# A minibinder for a Thomasclavelia PTS EIIB domain

The target is a PTS EIIB type-3 domain-containing protein from Thomasclavelia.

Target sequence: MKRILLLCAAGITTSLLTKKLDDLIREVNEEYQVIACPVAEVAIQGIQAEILLLSPQVRFNYAKIQQMFPDKLVLKIGAEDYKNLNAEKIIKDLKNNLK

Starting minibinder: SREERTVSYFAIFVRAANRGESLPSAADAAYFKAIDDEDDDVLPGLYDVLTLLKNDPDLLRELLAETSAESPEEEIARAYRKVARAR

None of these binders has been made or assayed, so every structure and every effect on binding is a prediction.

## Helices 2 and 3 along the target's Phe60 and Ile12

Trial 1 gives the binder glutamate in place of Asp36, leucine in place of Pro44 and valine in place of Tyr47. On the target, Asp36 forms a salt bridge with Lys83 near the like-charged Glu80, Pro44 rests on Phe60, and Tyr47 lies against Ala9, Val39, Val58 and Phe60. Predicted affinity falls sharply, and the starting design remains the baseline, the best design so far. The variant cannot be placed reliably on the target. Valine may be too short to cover the tyrosine's hydrophobic patch, though any of the mutations could contribute.

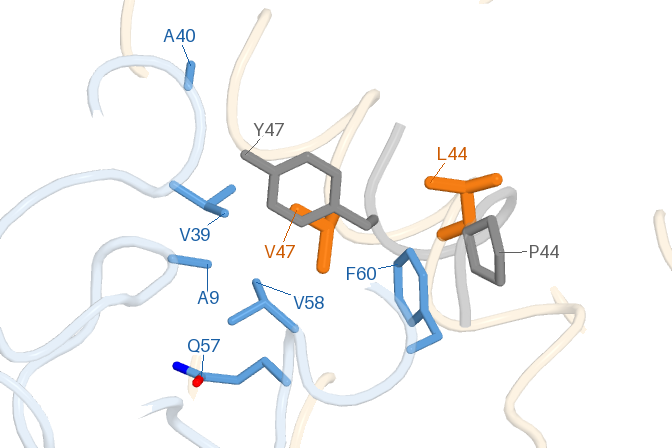
Binder Val47 and Leu44 near target Val39, Val58 and Phe60, with old side chains gray, new ones orange and target residues blue. The close-ups each come from a single predicted structure, whose polar contacts are dashed; some don't hold up in repeat predictions, and the text doesn't count them.

Trial 2 puts arginine in place of Pro24, which touches target Gly11, and valine in place of Ser25, which has no lasting contact. Predicted affinity rises, and both mutations enter the baseline. Arg24 leans on target Ile12, while Val25 stays clear. Arginine's long aliphatic stem may suit that hydrophobic side chain, but the pair shares the credit.

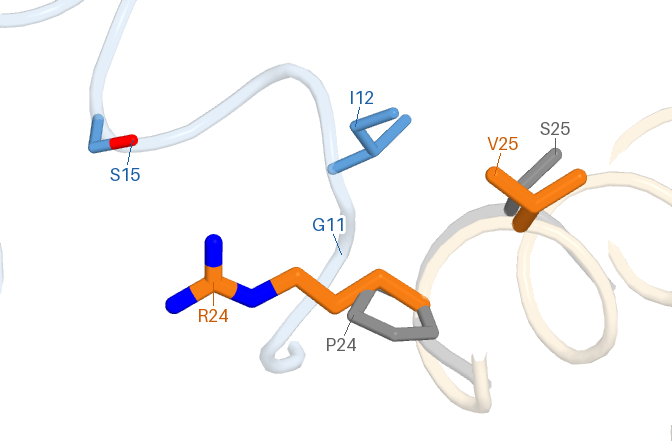
Binder Arg24 and Val25 near target Gly11, Ile12 and Ser15.

Trial 3 places arginine at both the non-contacting Val25 and Tyr47, the ring beside target Val39 and Phe60. The variant ranks far worse and has no dependable binding pose. A charge in that nonpolar patch is the likelier problem, since burying it means shedding water.

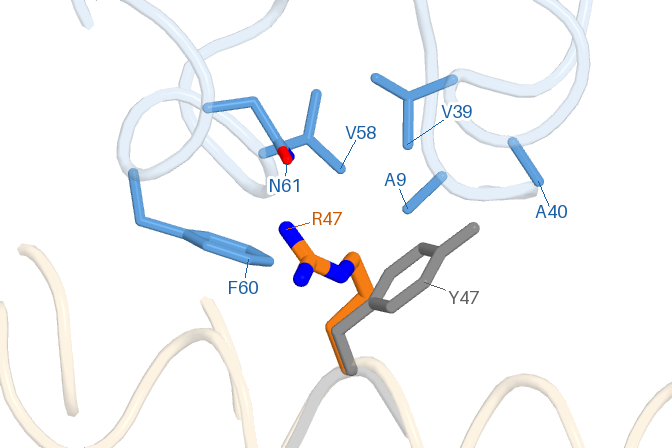
Binder Arg47, laid onto the baseline pose, near target Val39, Val58 and Phe60.

Trial 4 has arginine in place of Tyr31, which meets target Ala9 and Gln57, and in place of Pro44, next to target Phe60. Predicted affinity is much lower, and no convincing complex emerges. A flexible, charged chain may be a poor substitute for the flat ring at 31, although this trial cannot separate the mutations.

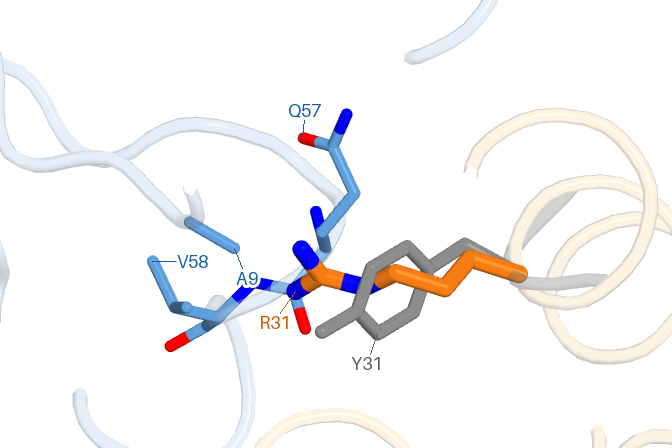
Binder Arg31, laid onto the baseline pose, near target Ala9, Gln57 and Val58.

## The binder's aromatic rings and their neighbours

Trial 5 uses tryptophan in place of both Tyr31 and Phe32, with arginine in place of Tyr47. The tyrosines flank target Ala9, and Phe32 touches target Pro56, Gln57, Ala79, Tyr82 and Lys83. Predicted affinity drops steeply, leaving the pose uncertain. The bigger rings may crowd the interface, but Arg47, shared with trial 3, could be enough.

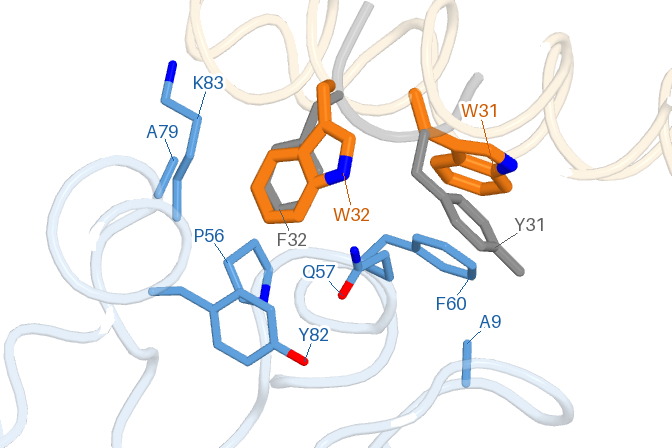
Binder Trp31 and Trp32 near target Ala9, Gln57, Tyr82 and Lys83.

Trial 6 introduces tyrosine in place of Phe32, serine in place of Asp36 and lysine in place of Pro44. The old residues reach target Tyr82, Lys83 and Phe60, respectively. This design ranks far worse, again without a trustworthy pose. Serine cannot form the salt bridge to Lys83, which is one plausible cost.

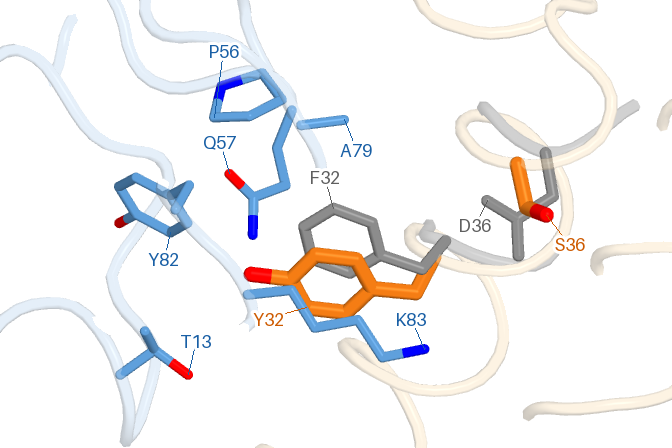
Binder Tyr32 and Ser36 near target Pro56, Tyr82 and Lys83.

## Helix 3 and the edges of the interface

Trial 7 brings arginine in place of Pro44, beside target Phe60, and alanine in place of the non-contacting Gly45. Predicted affinity is higher, and both are carried forward. Arg44 keeps the Phe60 contact, and Ala45 makes none. Elsewhere, binder Arg24 gains a hydrogen bond to target Ser15, and binder Asp28 engages target Ile12 and the Thr13 backbone. Asp28 loses its hydrogen bond to target Gln57, and binder Phe32 leaves target Pro56 and Gln57.

Replacing proline and glycine may steady helix 3, though the other replacements of Pro44 came in variants that ranked worse. Since Arg44 is tolerated here, Arg31 becomes the main suspect in trial 4.

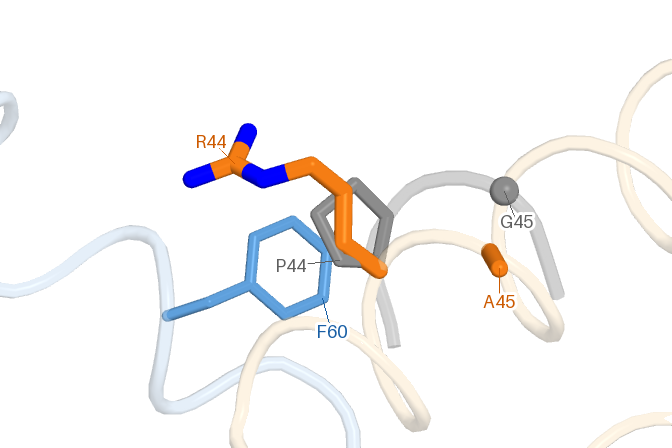
Binder Arg44 and Ala45 with target Phe60.

Trial 8 sets valine in place of Lys33, proline in place of Leu52 and glutamate in place of Lys54. None of the old residues holds a consistent contact with the target. The design ranks better and becomes the baseline. Glu54 only grazes target Ala10, and the other two stay away. These contacts do not explain the gain, particularly as proline usually disrupts a helix.

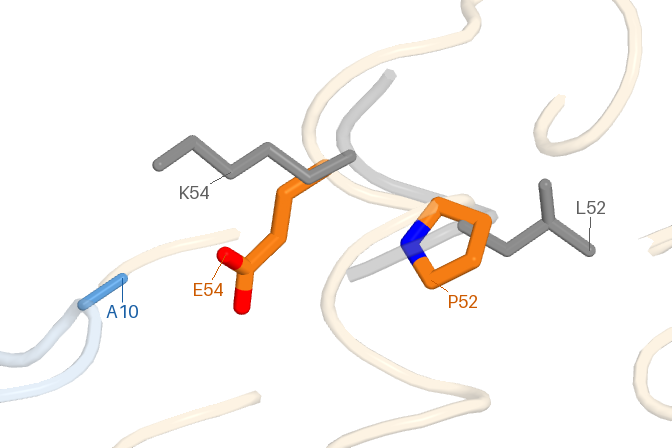
Binder Glu54 and Pro52 with target Ala10.

## The grip of helix 2 and the Tyr47 patch

Trial 9 tries leucine in place of Val25 and histidine in place of Phe32. In the current baseline, Val25 reaches target Ile12 and Phe32 touches only target Lys83. Predicted affinity is essentially unchanged, so the baseline stays. Both contacts survive, and binder Leu43 picks up target Gln57. With its role now small, position 32 seems to accept a more polar ring.

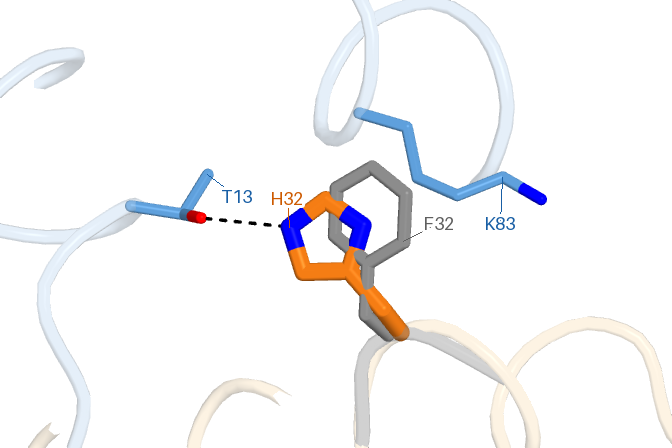
Binder His32 near target Thr13 and Lys83.

Trial 10 puts glycine in place of Asp28 and arginine in place of Ile35. Asp28 sits against target Gly11 and Ile12, hydrogen bonding to Thr13 and to the backbone of Ile12 and Thr13. Ile35 nestles among target Pro56, Gln57, Ala79, Tyr82 and Lys83, with a backbone hydrogen bond to Arg59. Predicted affinity falls a long way, and no reliable pose remains. Either mutation could be responsible: glycine removes the carboxylate, while arginine brings positive charge near the target's Arg59 and Lys83.

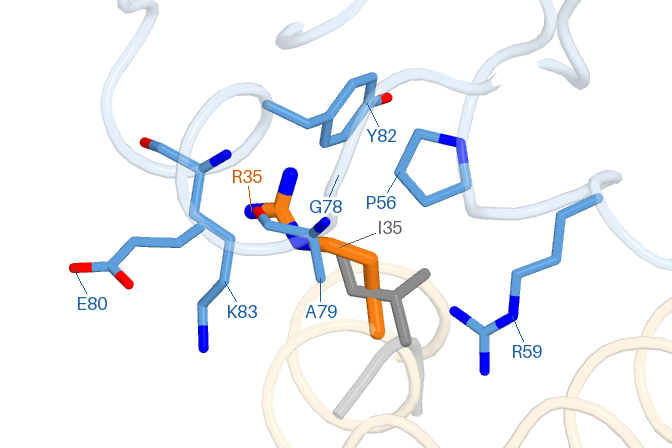
Binder Arg35, laid onto the baseline pose, near target Pro56, Arg59, Tyr82 and Lys83.

Trial 11 has phenylalanine in place of Tyr31, by target Ala9 and Gln57, and aspartate in place of Tyr47, which spans target Ala9, Val39, Val58 and Phe60. Predicted affinity is far lower. Phe31 keeps only Gln57, and Asp47 only Phe60. Binder Arg24 and Val25 leave target Ile12, and binder Asp28 loses its bond to that residue's backbone. A short, charged side chain probably leaves the hydrophobic patch uncovered, and the missing hydroxyl at 31 may also matter.

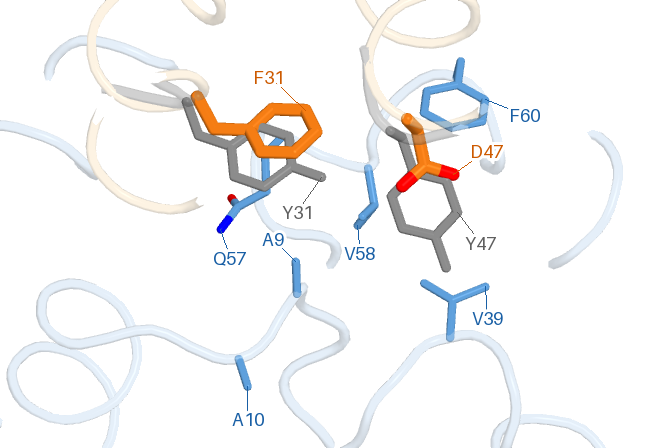
Binder Asp47 and Phe31 near target Ala9, Val39, Gln57 and Phe60.

## Around the target's Ala10 to Thr13, and its Arg59

Trial 12 shortens two side chains, with serine in place of Arg24, which covers target Gly11 and Ile12, and aspartate in place of Glu54, which skims target Ala10. The variant ranks worse. Ser24 only brushes its partners, Asp54 loses touch, and binder Asp28 gives up its bond to the target's Ile12 backbone. As in trial 2, reach at position 24 appears useful.

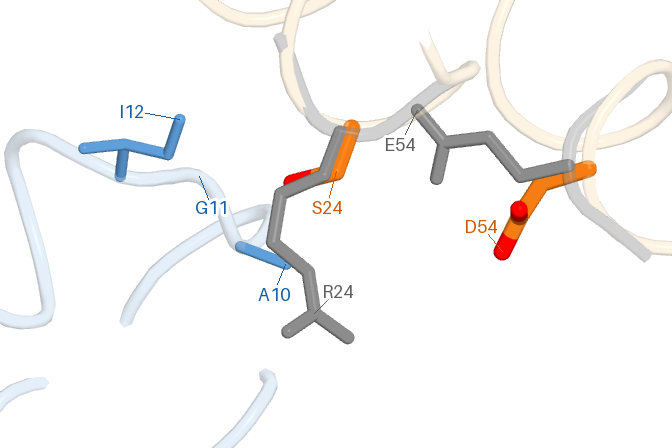
Binder Ser24 and Asp54 near target Ala10, Gly11 and Ile12.

Trial 13 introduces methionine in place of Asp40, the salt-bridge partner of target Arg59, and phenylalanine in place of Leu43, which lies against target Arg59 and Phe60. Predicted affinity drops heavily, and the binder's placement becomes unreliable. Methionine cannot pair with the arginine's charge, and the ring at 43 may be too bulky.

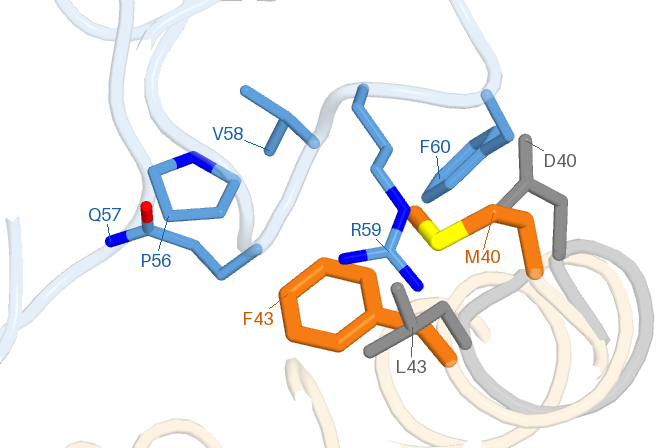
Binder Phe43 and Met40, laid onto the baseline pose, near target Arg59 and Phe60.

Trial 14 combines glutamate in place of Asp28, hydrogen bonded at target Ile12 and Thr13, with phenylalanine in place of Tyr31, beside target Ala9 and Gln57. It ranks far worse. Glu28 touches Ile12 but loses the hydrogen bonds, and Phe31 trades Ala9 for Ile12. Binder Arg24 and Val25 slip off target Ile12, and binder Tyr47 off target Val39. The charge is preserved, so the extra methylene may misplace the carboxylate, with Phe31 possibly adding to the loss.

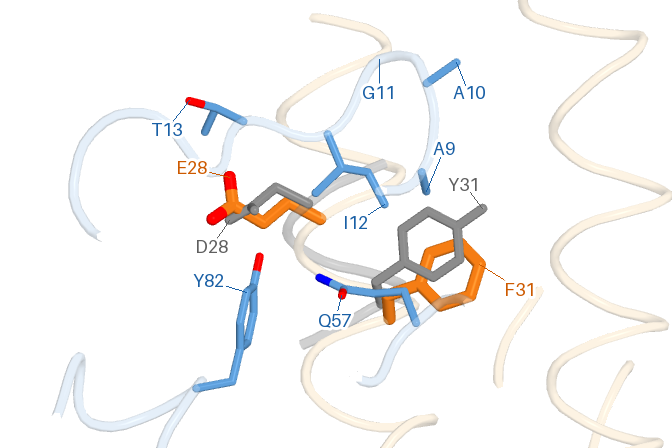
Binder Glu28 and Phe31 near target Ala9, Ile12, Thr13 and Gln57.

Trial 15 uses asparagine in place of Phe32, glutamate in place of Asp40 and leucine in place of Arg44. The old residues meet target Lys83, Arg59 and Phe60, respectively. Predicted affinity is much lower, with no credible pose. The salt bridge may depend on aspartate's length, but the other mutations are equally open to suspicion.

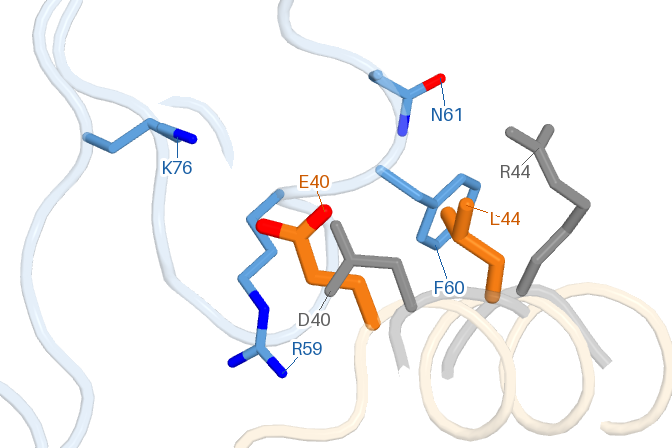
Binder Glu40 and Leu44, laid onto the baseline pose, near target Arg59 and Phe60.

## Across the face of both helices

Trial 16 places glutamate at Val25, leucine at Ala27 and histidine at Tyr47. On the target, Val25 touches Ile12, Ala27 brushes Ala10, and Tyr47 covers Ala9, Val39, Val58 and Phe60. Predicted affinity falls. Glu25 and Leu27 keep their predecessors' contacts, but His47 retains only Phe60. The smaller, more polar ring seems unable to span the patch.

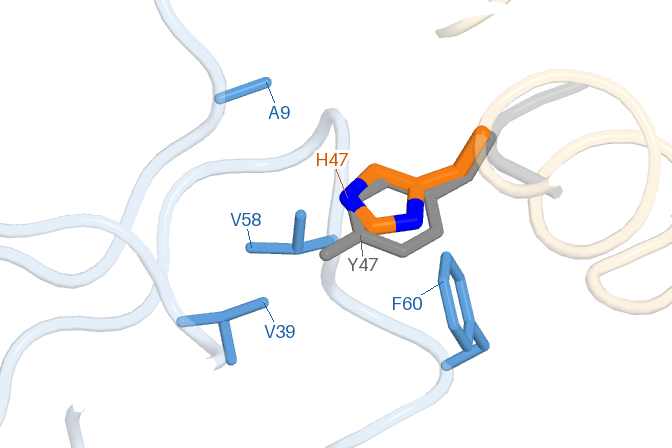
Binder His47 near target Ala9, Val39, Val58 and Phe60.

Trial 17 pairs glutamate in place of Asp28, which hydrogen bonds at target Ile12 and Thr13, with leucine in place of Phe32, next to target Lys83. The design ranks worse. Glu28 merely grazes target Ile12 and Tyr82, and Leu32 moves onto Tyr82, which binder Ile35 leaves. Binder Arg24 and Val25 lose target Ile12, and binder Asp36 nears the like charge of target Glu80. The hydrogen bonds at 28 vanish here even with Tyr31 intact, which again points to side-chain length.

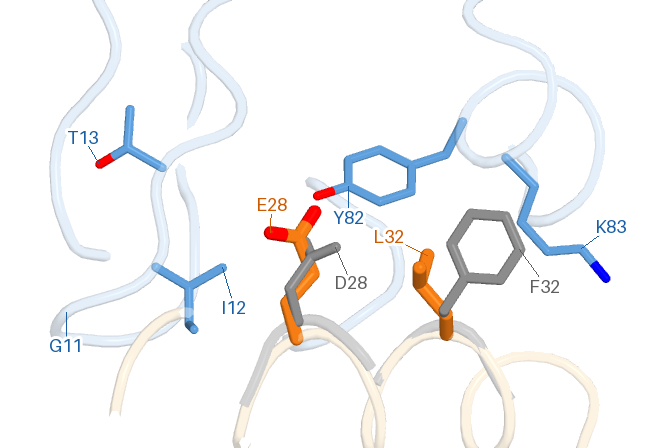
Binder Glu28 and Leu32 near target Ile12, Thr13, Tyr82 and Lys83.

Trial 18 has phenylalanine in place of Tyr31, lysine in place of Ile35 and histidine in place of Asp40. On the target, these positions contact Ala9 and Gln57, the surface around Pro56 and Tyr82, and Arg59, respectively. Predicted affinity falls sharply, and the pose is unresolved. Adding a positive charge while removing a negative one near Arg59 is probably unfavorable.

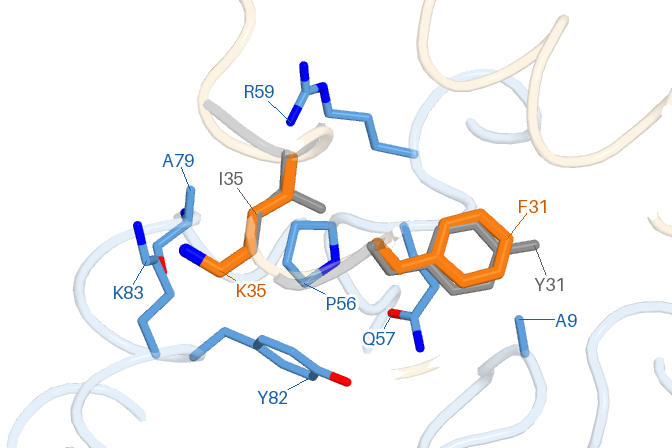
Binder Lys35 and Phe31, laid onto the baseline pose, near target Pro56, Gln57, Arg59 and Tyr82.

Trial 19 puts tyrosine in place of Asp28, bonded at target Ile12 and Thr13, and tryptophan in place of Glu54, just within reach of target Ala10. Predicted affinity is lower. Tyr28 lies against target Ile12 and Tyr82, Trp54 against target Ala10 and Gly11, and binder Tyr31 gains Ile12. However, the hydrogen bonds at 28 disappear, binder Arg24 and Val25 leave Ile12, and binder Ile35 leaves Tyr82. The new packing apparently does not repay these losses.

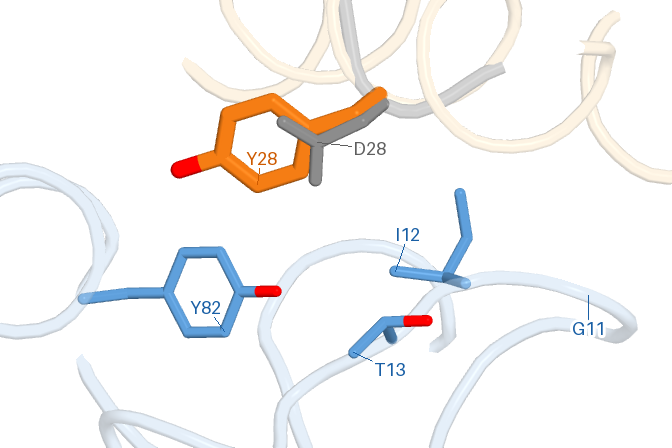
Binder Tyr28 near target Gly11, Ile12, Thr13 and Tyr82.

## The whole interface

The best design is the baseline from trial 8, carrying Arg24, Val25, Val33, Arg44, Ala45, Pro52 and Glu54. It ranks far better than the start, and its interface is predicted with confidence.

Final sequence: SREERTVSYFAIFVRAANRGESLRVAADAAYFVAIDDEDDDVLRALYDVLTPLENDPDLLRELLAETSAESPEEEIARAYRKVARAR

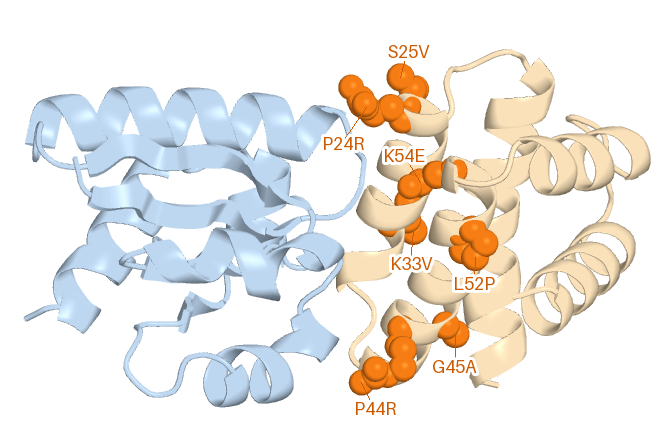
The final complex, with the target pale blue, the binder pale orange and side chains that differ from the start as orange spheres.

Because mutations always came in groups, each positional preference is an inference. The predictions favor a short carboxylate at binder position 28, hydrogen bonding to the target's Ile12 and Thr13, with a long side chain at 24 covering Ile12. They favor tyrosine at 47 across the target's Ala9, Val39, Val58 and Phe60, and tyrosine at 31 against its Ala9 and Gln57. Aliphatic side chains suit binder positions 35, between target Pro56 and Tyr82, and 43, against target Arg59 and Phe60. Binder Asp36 and Asp40 pair with target Lys83 and Arg59, while binder Arg44 rests on Phe60.

Binder positions 25 and 32 appear to allow some variation, at least to leucine and histidine. The predictions argue against charge at 31, 35 or 47, a smaller side chain at 47, any of the replacements tried for Asp28 or Asp40, and added bulk that comes at the cost of hydrogen bonds to the target's backbone.